# Reading mutations in a nanobody against glutaredoxin

A loop tyrosine, just ahead of a pair of cysteines, is the landmark of this site on bacterial glutaredoxin, a small redox protein. All structures and binding effects described here are computed, and none has been measured.

Target sequence: MAKVEIYTKAYCPYCMRAVMLLRQKQVAYNEYRIDQQPELRPQMLERANGGSTVPQIFINDQHIGGCDEMMALEARGELDPLLA

Starting nanobody (VHH): QVQLVESGGGLVQPGGSLRLSCAASGFSDVASSLYTMGWFRQAPGQGLEAVAAIFIRDGLTYYADSVKGRFTISRDNSKNTLYLQMNSLRAEDTAVYYCAAFPRRGYYYDDFEHYWGQGTLVTVSS

Modelled complex:
Amino acid sequence: MAKVEIYTKAYCPYCMRAVMLLRQKQVAYNEYRIDQQPELRPQMLERANGGSTVPQIFINDQHIGGCDEMMALEARGELDPLLA
Amino acid sequence: QVQLVESGGGLVQPGGSLRLSCAASGFSDVASSLYTMGWFRQAPGQGLEAVAAIFIRDGLTYYADSVKGRFTISRDNSKNTLYLQMNSLRAEDTAVYYCAAFPRRGYYYDDFEHYWGQGTLVTVSS
Repeated sequence: MAKVEIYTKAYCPYCMRAVMLLRQKQVAYNEYRIDQQPELRPQMLERANGGSTVPQIFINDQHIGGCDEMMALEARGELDPLLA
Repeated sequence: QVQLVESGGGLVQPGGSLRLSCAASGFSDVASSLYTMGWFRQAPGQGLEAVAAIFIRDGLTYYADSVKGRFTISRDNSKNTLYLQMNSLRAEDTAVYYCAAFPRRGYYYDDFEHYWGQGTLVTVSS
């Protein structure tokens, strides 16, 4: 089972879109709400190598990027192997 | 000017139903550029929670796990109105419900430009 982590905010349509894909694939994920716990924002910035936007997605500690990056992996059939 | 006005809130018993409406005006110039419309809620002393959303381009819908199967989001394009049908209401659904609209350029992940209304109170209580 892959460890999936996603950093989000409440007002974040791309976060919703990313979560929809994870739920469709029945993947468990840990959600970090940077708008609820401000200390999570510096954590995200460090892990995302300076990426400052949400969502930021990590699979088994590998930085995937945001919603567009995860959707691109899905479109190429490369997301399922990472989640296995 | 862009304006979102919620209505339909009120007091209801557990197991009851309500239908929220969000009348949108001033969107004629930006309606084709909207990315998402949705409902958000905030209970007393709690953070903001996304309840349901509809993605304008493809019609896909998002629901929070806590409301899935009980709430239905829909949109009447001819009236530019967003709806939330709330069935099987529970005490934990008590909150102020907000309608929100996100333009396409509001996809800046950290600082979304968005429009939202003043909120409508839903109280679920015996």

Numbering runs sequentially along each chain and follows no antibody scheme. Mutations are always in the binder, and each round is compared with the baseline, the best design so far.

## Y109->P + F112->L

In CDR3, Y109 rests on target Y14, T53, V54 and P55, while F112 covers target Y11 through Y14. What happens with proline and leucine in their places?

Predicted affinity is lower, and the variant has no reliable pose. Lost aromatic packing is a plausible cause, though neither mutation is isolated.

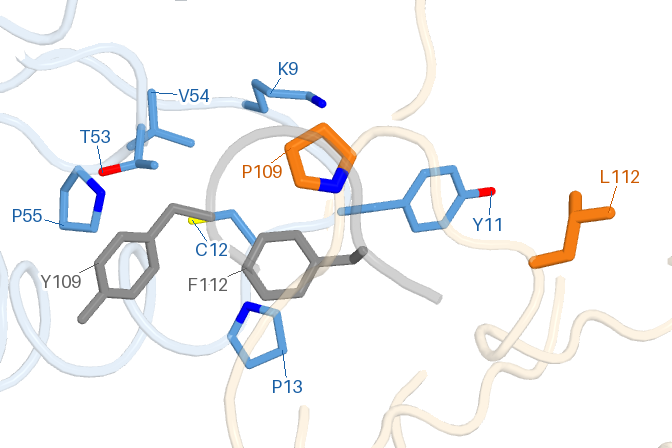
Y109->P + F112->L on the earlier pose near target Y11, P13 and V54, with old side chains gray, new ones orange and target residues blue. Here and below, any dashes link polar atoms that lie close in one sampled model; the discussion ignores those that don't recur across predictions.

## D58->N

D58 in CDR2 forms a salt bridge with target R17. How does a neutral amide of similar shape compare?

It gives lower predicted affinity and an uncertain placement. Because the shape hardly changes, the negative charge probably matters.

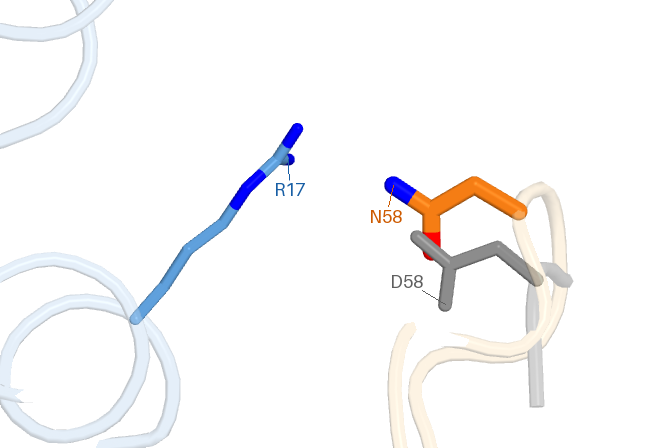
D58->N beside target R17.

## T36->A

T36 in CDR1 lies against target P13. What does trimming it to alanine do?

Predicted affinity is higher, and this becomes the baseline. A36 only grazes P13, and binder Y109 leaves target V54. These losses do not explain the gain, although a smaller residue may ease crowding.

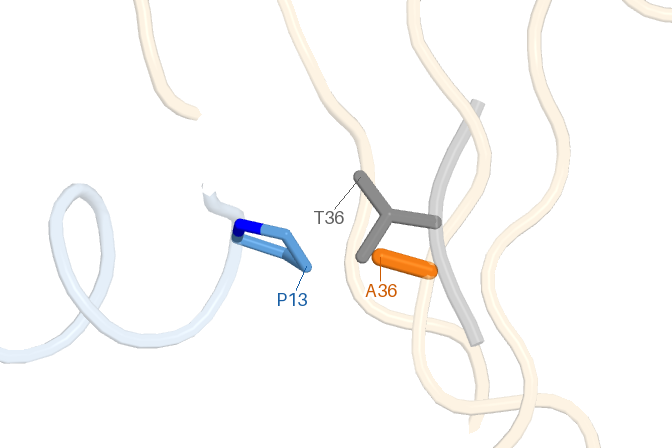
T36->A next to target P13.

## R104->Y + F112->R

In CDR3, R104 brushes target Y14, and F112 now has no stable contact. What comes of tyrosine at the first and arginine at the second?

The pair lowers predicted affinity. Y104 skims target Y14 and D68, and R112 finds no lasting partner. Binder L48 comes off target A10 and binder F102 off target Y11, which may account for the decline.

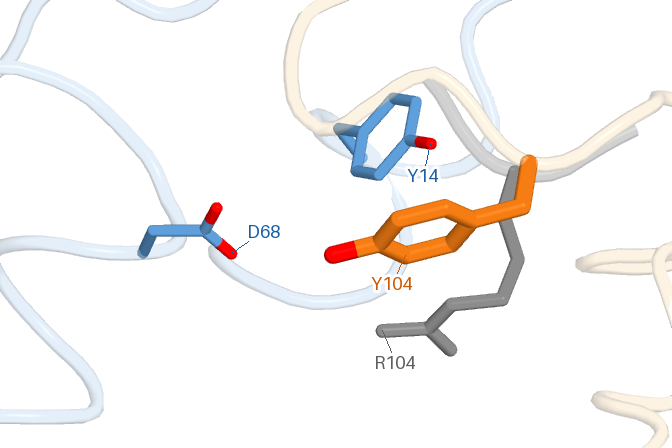
R104->Y with target Y14 and D68.

## D29->G + A36->G + F112->L + H114->R

A36 lightly meets target P13, while D29 in CDR1 and F112 and H114 in CDR3 hold no steady contact. How do two glycines, a leucine and an arginine fare?

Together they yield higher predicted affinity, and all are carried forward. Of the new residues, only R114 settles on the target, at Y11. Binder Y35 also reaches target R17, and binder F55 reaches target M16. The added packing may help, but no single mutation can be credited.

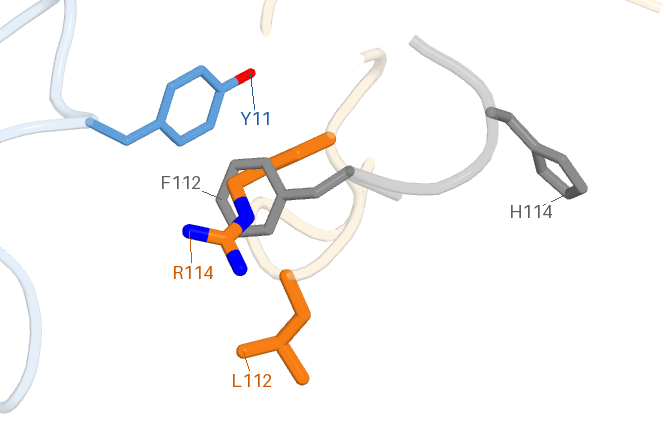
H114->R + F112->L near target Y11, with the old binder overlaid on the new pose.

## F55->D + Y62->L + R105->V + D111->K

In CDR2, F55 spans target P13, M16, R17 and M20, and Y62 shares the methionines. R105 and D111 in CDR3 lack steady partners. What follows when all four change?

Predicted affinity is far lower, with no dependable pose. A charged aspartate against the largely nonpolar helix face is one likely cost.

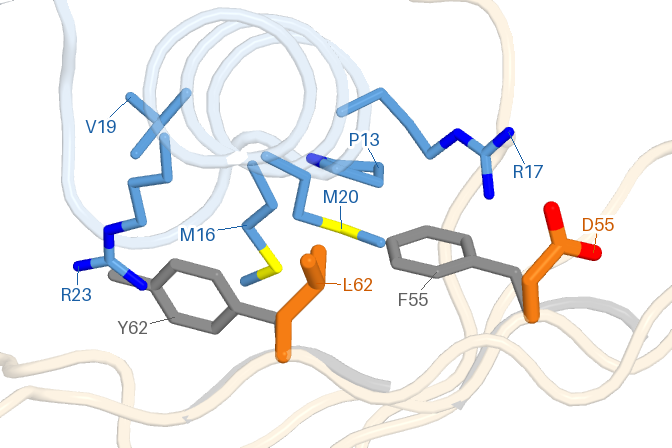
Y62->L + F55->D on the earlier pose, facing target P13, M16, R17 and M20.

## F55->W

F55 sits against target P13, M16, R17 and M20. What is the effect of a larger aromatic side chain?

Tryptophan leaves predicted affinity much lower, and the binder cannot be placed with confidence. Its double ring may be too bulky for this spot.

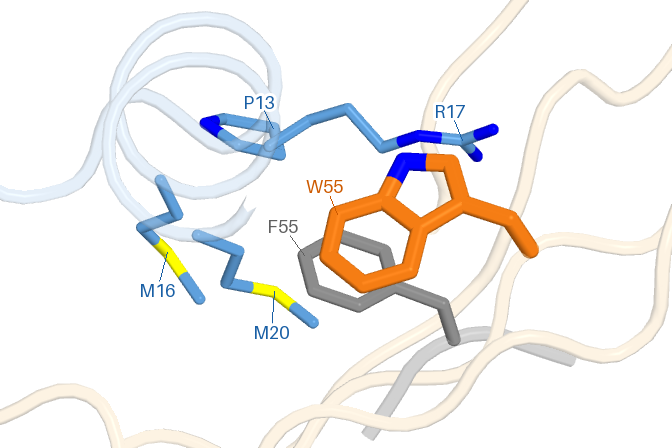
F55->W among target P13, M16, R17 and M20.

## A100->V + R105->K

In CDR3, A100 just reaches target Y11, and R105 has no regular contact. Which way do these conservative mutations move the design?

They move it toward lower predicted affinity. V100 now presses on Y11 and K105 grazes target Y14, so the contacts offer no clear explanation.

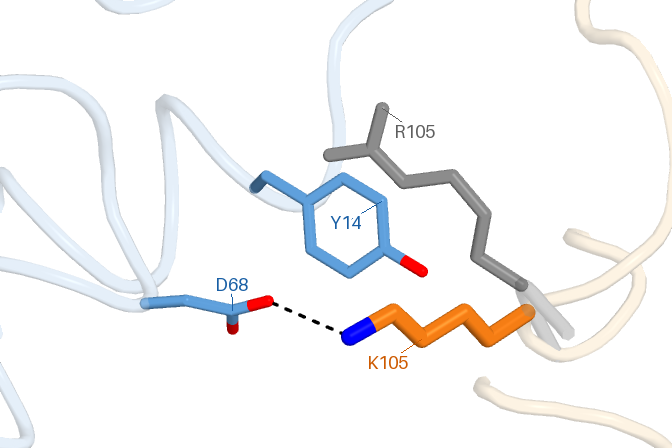
R105->K near target Y14 and D68.

## Y35->D + P103->R + Y107->D + R114->P

Y35 in CDR1 covers target P13, Y14 and R17. In CDR3, P103 brushes target Y11, R114 rests on it, and Y107 has no stable partner. How does this combination compare?

Predicted affinity comes out lower. D35 loses the tyrosine's contacts, R103 still brushes Y11, and P114 still rests there. D107 gains a backbone hydrogen bond with target Y14, but the missing ring at 35 may outweigh it.

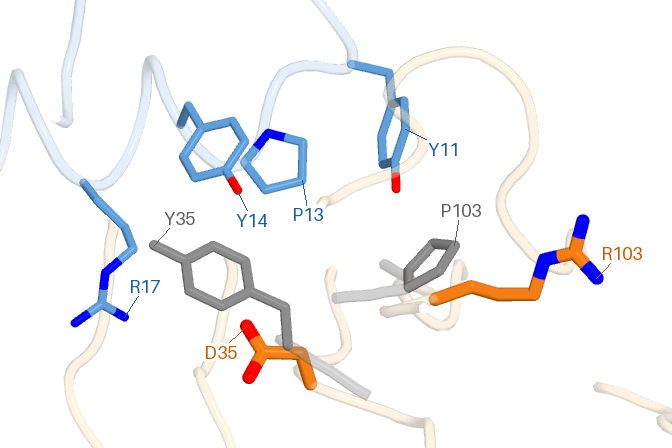
Y35->D + P103->R with target Y11, P13, Y14 and R17.

## F102->H

F102 in CDR3 nestles against target Y11, P13 and M16. What does a smaller, more polar ring do here?

The result is far lower predicted affinity. H102 keeps Y11 and P13 but loses M16. Binder A100 gains packing on Y11, while binder Y63 loses its backbone hydrogen bond to target R23. Histidine probably suits this greasy patch poorly.

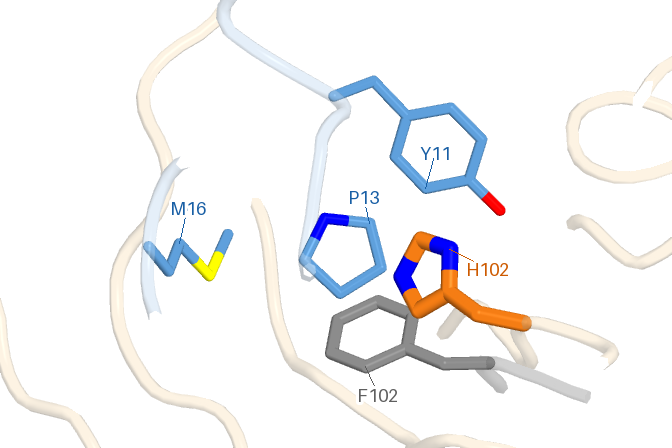
F102->H beside target Y11, P13 and M16.

## F55->L + T61->Q + Y62->L + A100->E

F55 and Y62 cover the target helix around M16 and M20, neighbouring T61 skims target M20, and A100 skims target Y11. What happens with leucines for the rings and longer polar residues at the other positions?

Predicted affinity is much lower, and no trustworthy pose emerges. Reduced helix coverage or a charge beside Y11 could be responsible.

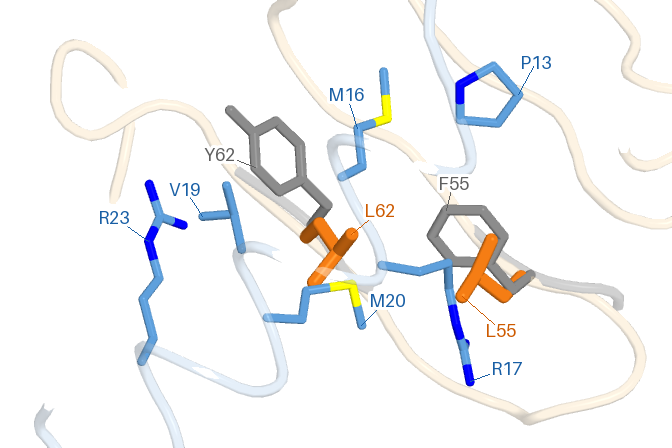
Y62->L + F55->L on the earlier pose, by target P13, M16, R17 and M20.

## L60->Q + R114->Y

L60 in CDR2 leans on target M20, and R114 on target Y11. How do glutamine and tyrosine perform?

This variant has far lower predicted affinity and no settled placement. A polar amide may be a poor partner for methionine, but the tyrosine could also contribute.

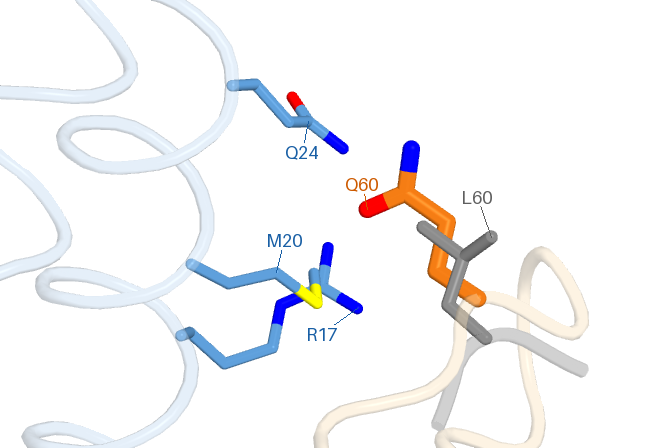
L60->Q near target R17, M20 and Q24.

## R105->M + Y109->P

Neither R105 nor Y109 has a steady target contact in this baseline. What do methionine and proline bring to CDR3?

They bring higher predicted affinity, and both join the baseline. M105 makes a backbone hydrogen bond to target Y14, and P109 grazes target K9 and Y11. Binder Y108 gains a backbone hydrogen bond to K9 and binder L112 settles on Y11, while binder Y35 leaves target R17.

The loop appears to rearrange. P109 and L112, unfavourable together in the first round, are now both present, suggesting that their effect depends on the surrounding sequence.

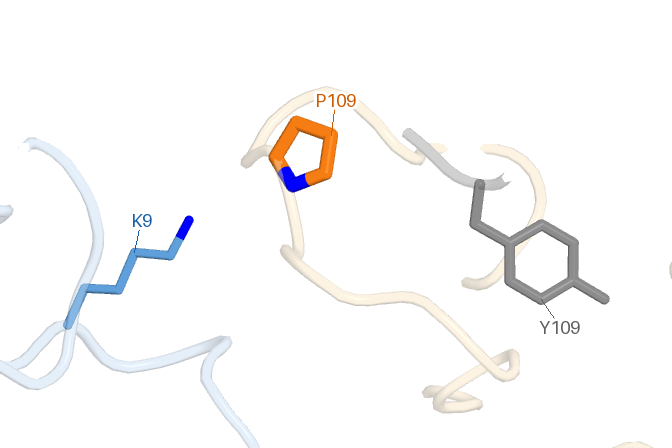
Y109->P near target K9, with the old binder overlaid on the new pose.

## F55->Y

F55 still contacts target P13, M16, R17 and M20. What difference does an added hydroxyl make?

Predicted affinity is far lower, and the pose becomes uncertain. The hydroxyl may lack room or a hydrogen-bonding partner.

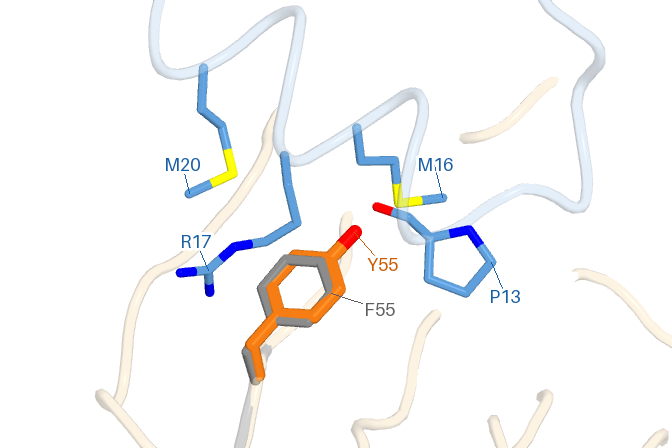
F55->Y on the earlier pose, among target P13, M16, R17 and M20.

## Y35->I + Y62->L + F102->V + Y107->H

Y35 meets target P13 and Y14, Y62 meets target M16 and M20, and F102 meets target Y11, P13 and M16. Y107 now lies on target T53. What if all four become smaller?

The design has much lower predicted affinity and no reliable pose. Widespread loss of aromatic packing is the likely reason, though the individual costs are unknown.

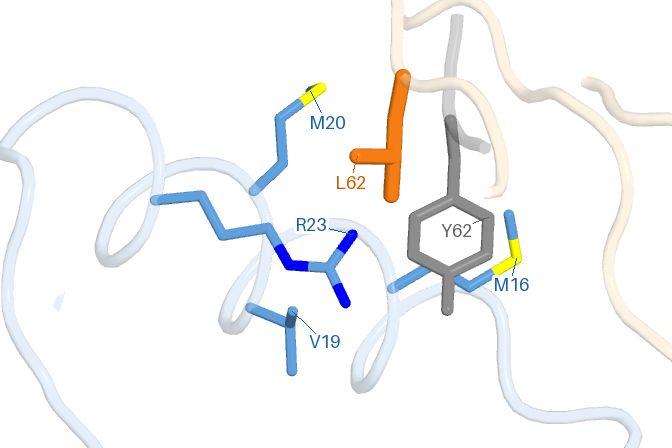
Y62->L facing target M16, V19, M20 and R23.

## Y108->T

Y108 in CDR3 lies against target Y11, P13 and Y14 and has a backbone hydrogen bond to target K9. How does threonine compare?

Predicted affinity ends up far lower. T108 holds no stable contact, even through the backbone, so the ring probably both supplies packing and positions the loop.

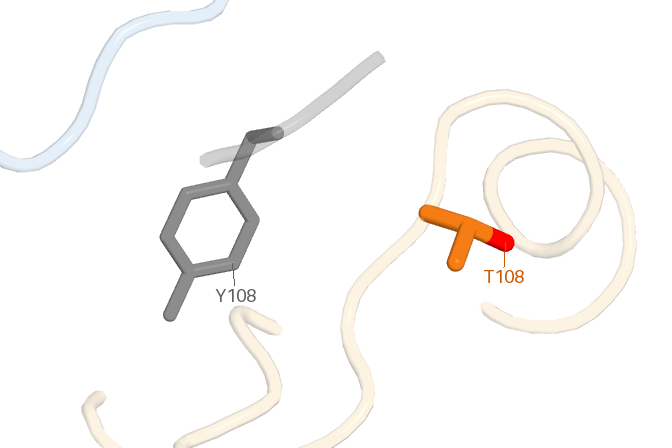
Y108->T, with the old binder overlaid on the new pose.

## S33->G + Y35->A + G36->L + G106->S

In CDR1, Y35 rests on target P13 and Y14, while S33 and G36 lack steady contacts. G106 in CDR3 brushes Y14. What does redistributing this bulk do?

It makes predicted affinity much lower and leaves the placement unresolved. Removing the ring or crowding position 36 could each contribute.

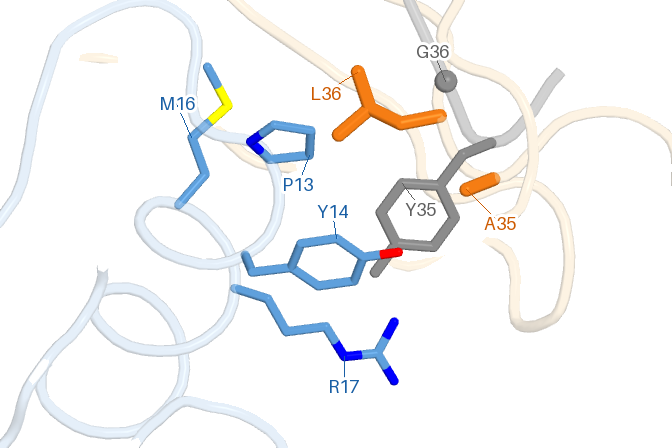
Y35->A + G36->L near target P13, Y14, M16 and R17.

## F55->L + L112->M

F55 spans target P13, M16, R17 and M20, and L112 touches target Y11. What happens when both change but stay hydrophobic?

Predicted affinity is lower. M112 keeps the Y11 contact, but L55 reaches only P13 and M16. Leucine seems to have suitable chemistry without the reach of the ring.

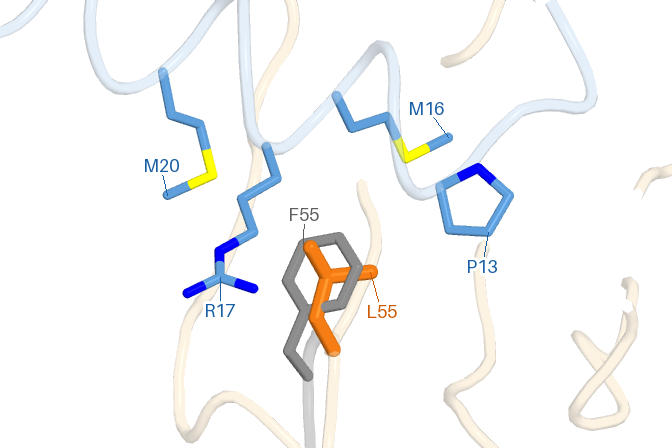
F55->L with target P13, M16, R17 and M20.

## T61->M + F102->R

T61 lightly touches target M20, and F102 sits against target Y11, P13 and M16. How do methionine and arginine fare?

They give far lower predicted affinity, with no dependable pose. A charge in the nonpolar patch is the likelier cause, in line with the histidine result at 102.

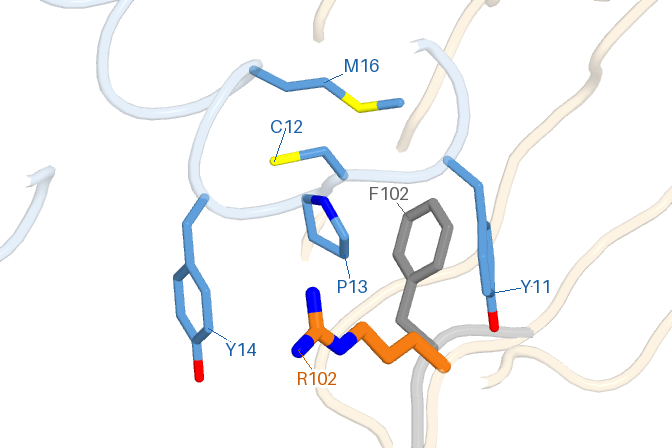
F102->R on the earlier pose, near target Y11, P13, Y14 and M16.

## The final design and what the target wants

The best design is the baseline formed by R105->M + Y109->P. It differs from the start by D29->G + T36->G + R105->M + Y109->P + F112->L + H114->R, with far higher predicted affinity and a confidently modelled interface.

Final sequence: QVQLVESGGGLVQPGGSLRLSCAASGFSGVASSLYGMGWFRQAPGQGLEAVAAIFIRDGLTYYADSVKGRFTISRDNSKNTLYLQMNSLRAEDTAVYYCAAFPRMGYYPDDLERYWGQGTLVTVSS

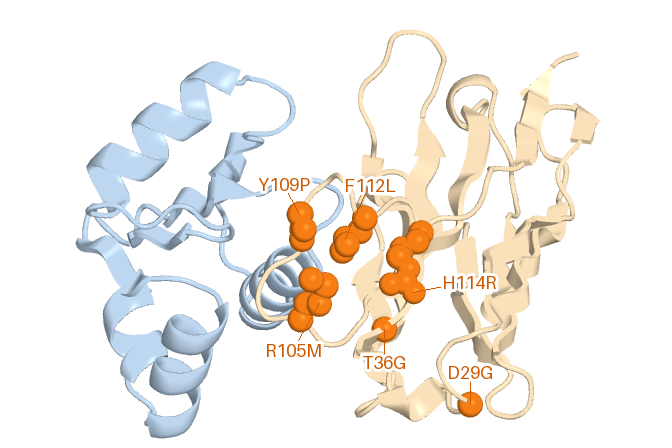
The whole final complex, with the target pale blue, the binder pale orange and side chains that differ from the start as orange spheres.

The predictions favour aromatic cover over target Y11, P13 and Y14, supplied by binder Y35, F102 and Y108. Binder L112 and the untested framework residues F40 and W116 add packing on Y11. Along the target helix, M16 and M20 are met by a hydrophobic group of binder F55, L60 and Y62. Single mutations give the clearest support to phenylalanine at 55 and 102 and tyrosine at 108.

Around this core, acidic binder residues pair with basic target residues: D58 with R17, D65 with R23 and D110 with K9. Only D58 is tested, and the predictions favour keeping its charge. They also lean toward a small residue at binder position 36 and a CDR3 that forms backbone hydrogen bonds with target K9, Y11 and Y14.

They disfavour polar or charged side chains in the hydrophobic core, stripping rings from the interface, and even close substitutes for F55. The predicted gains come from changing residues with little or no steady contact while the core stays intact.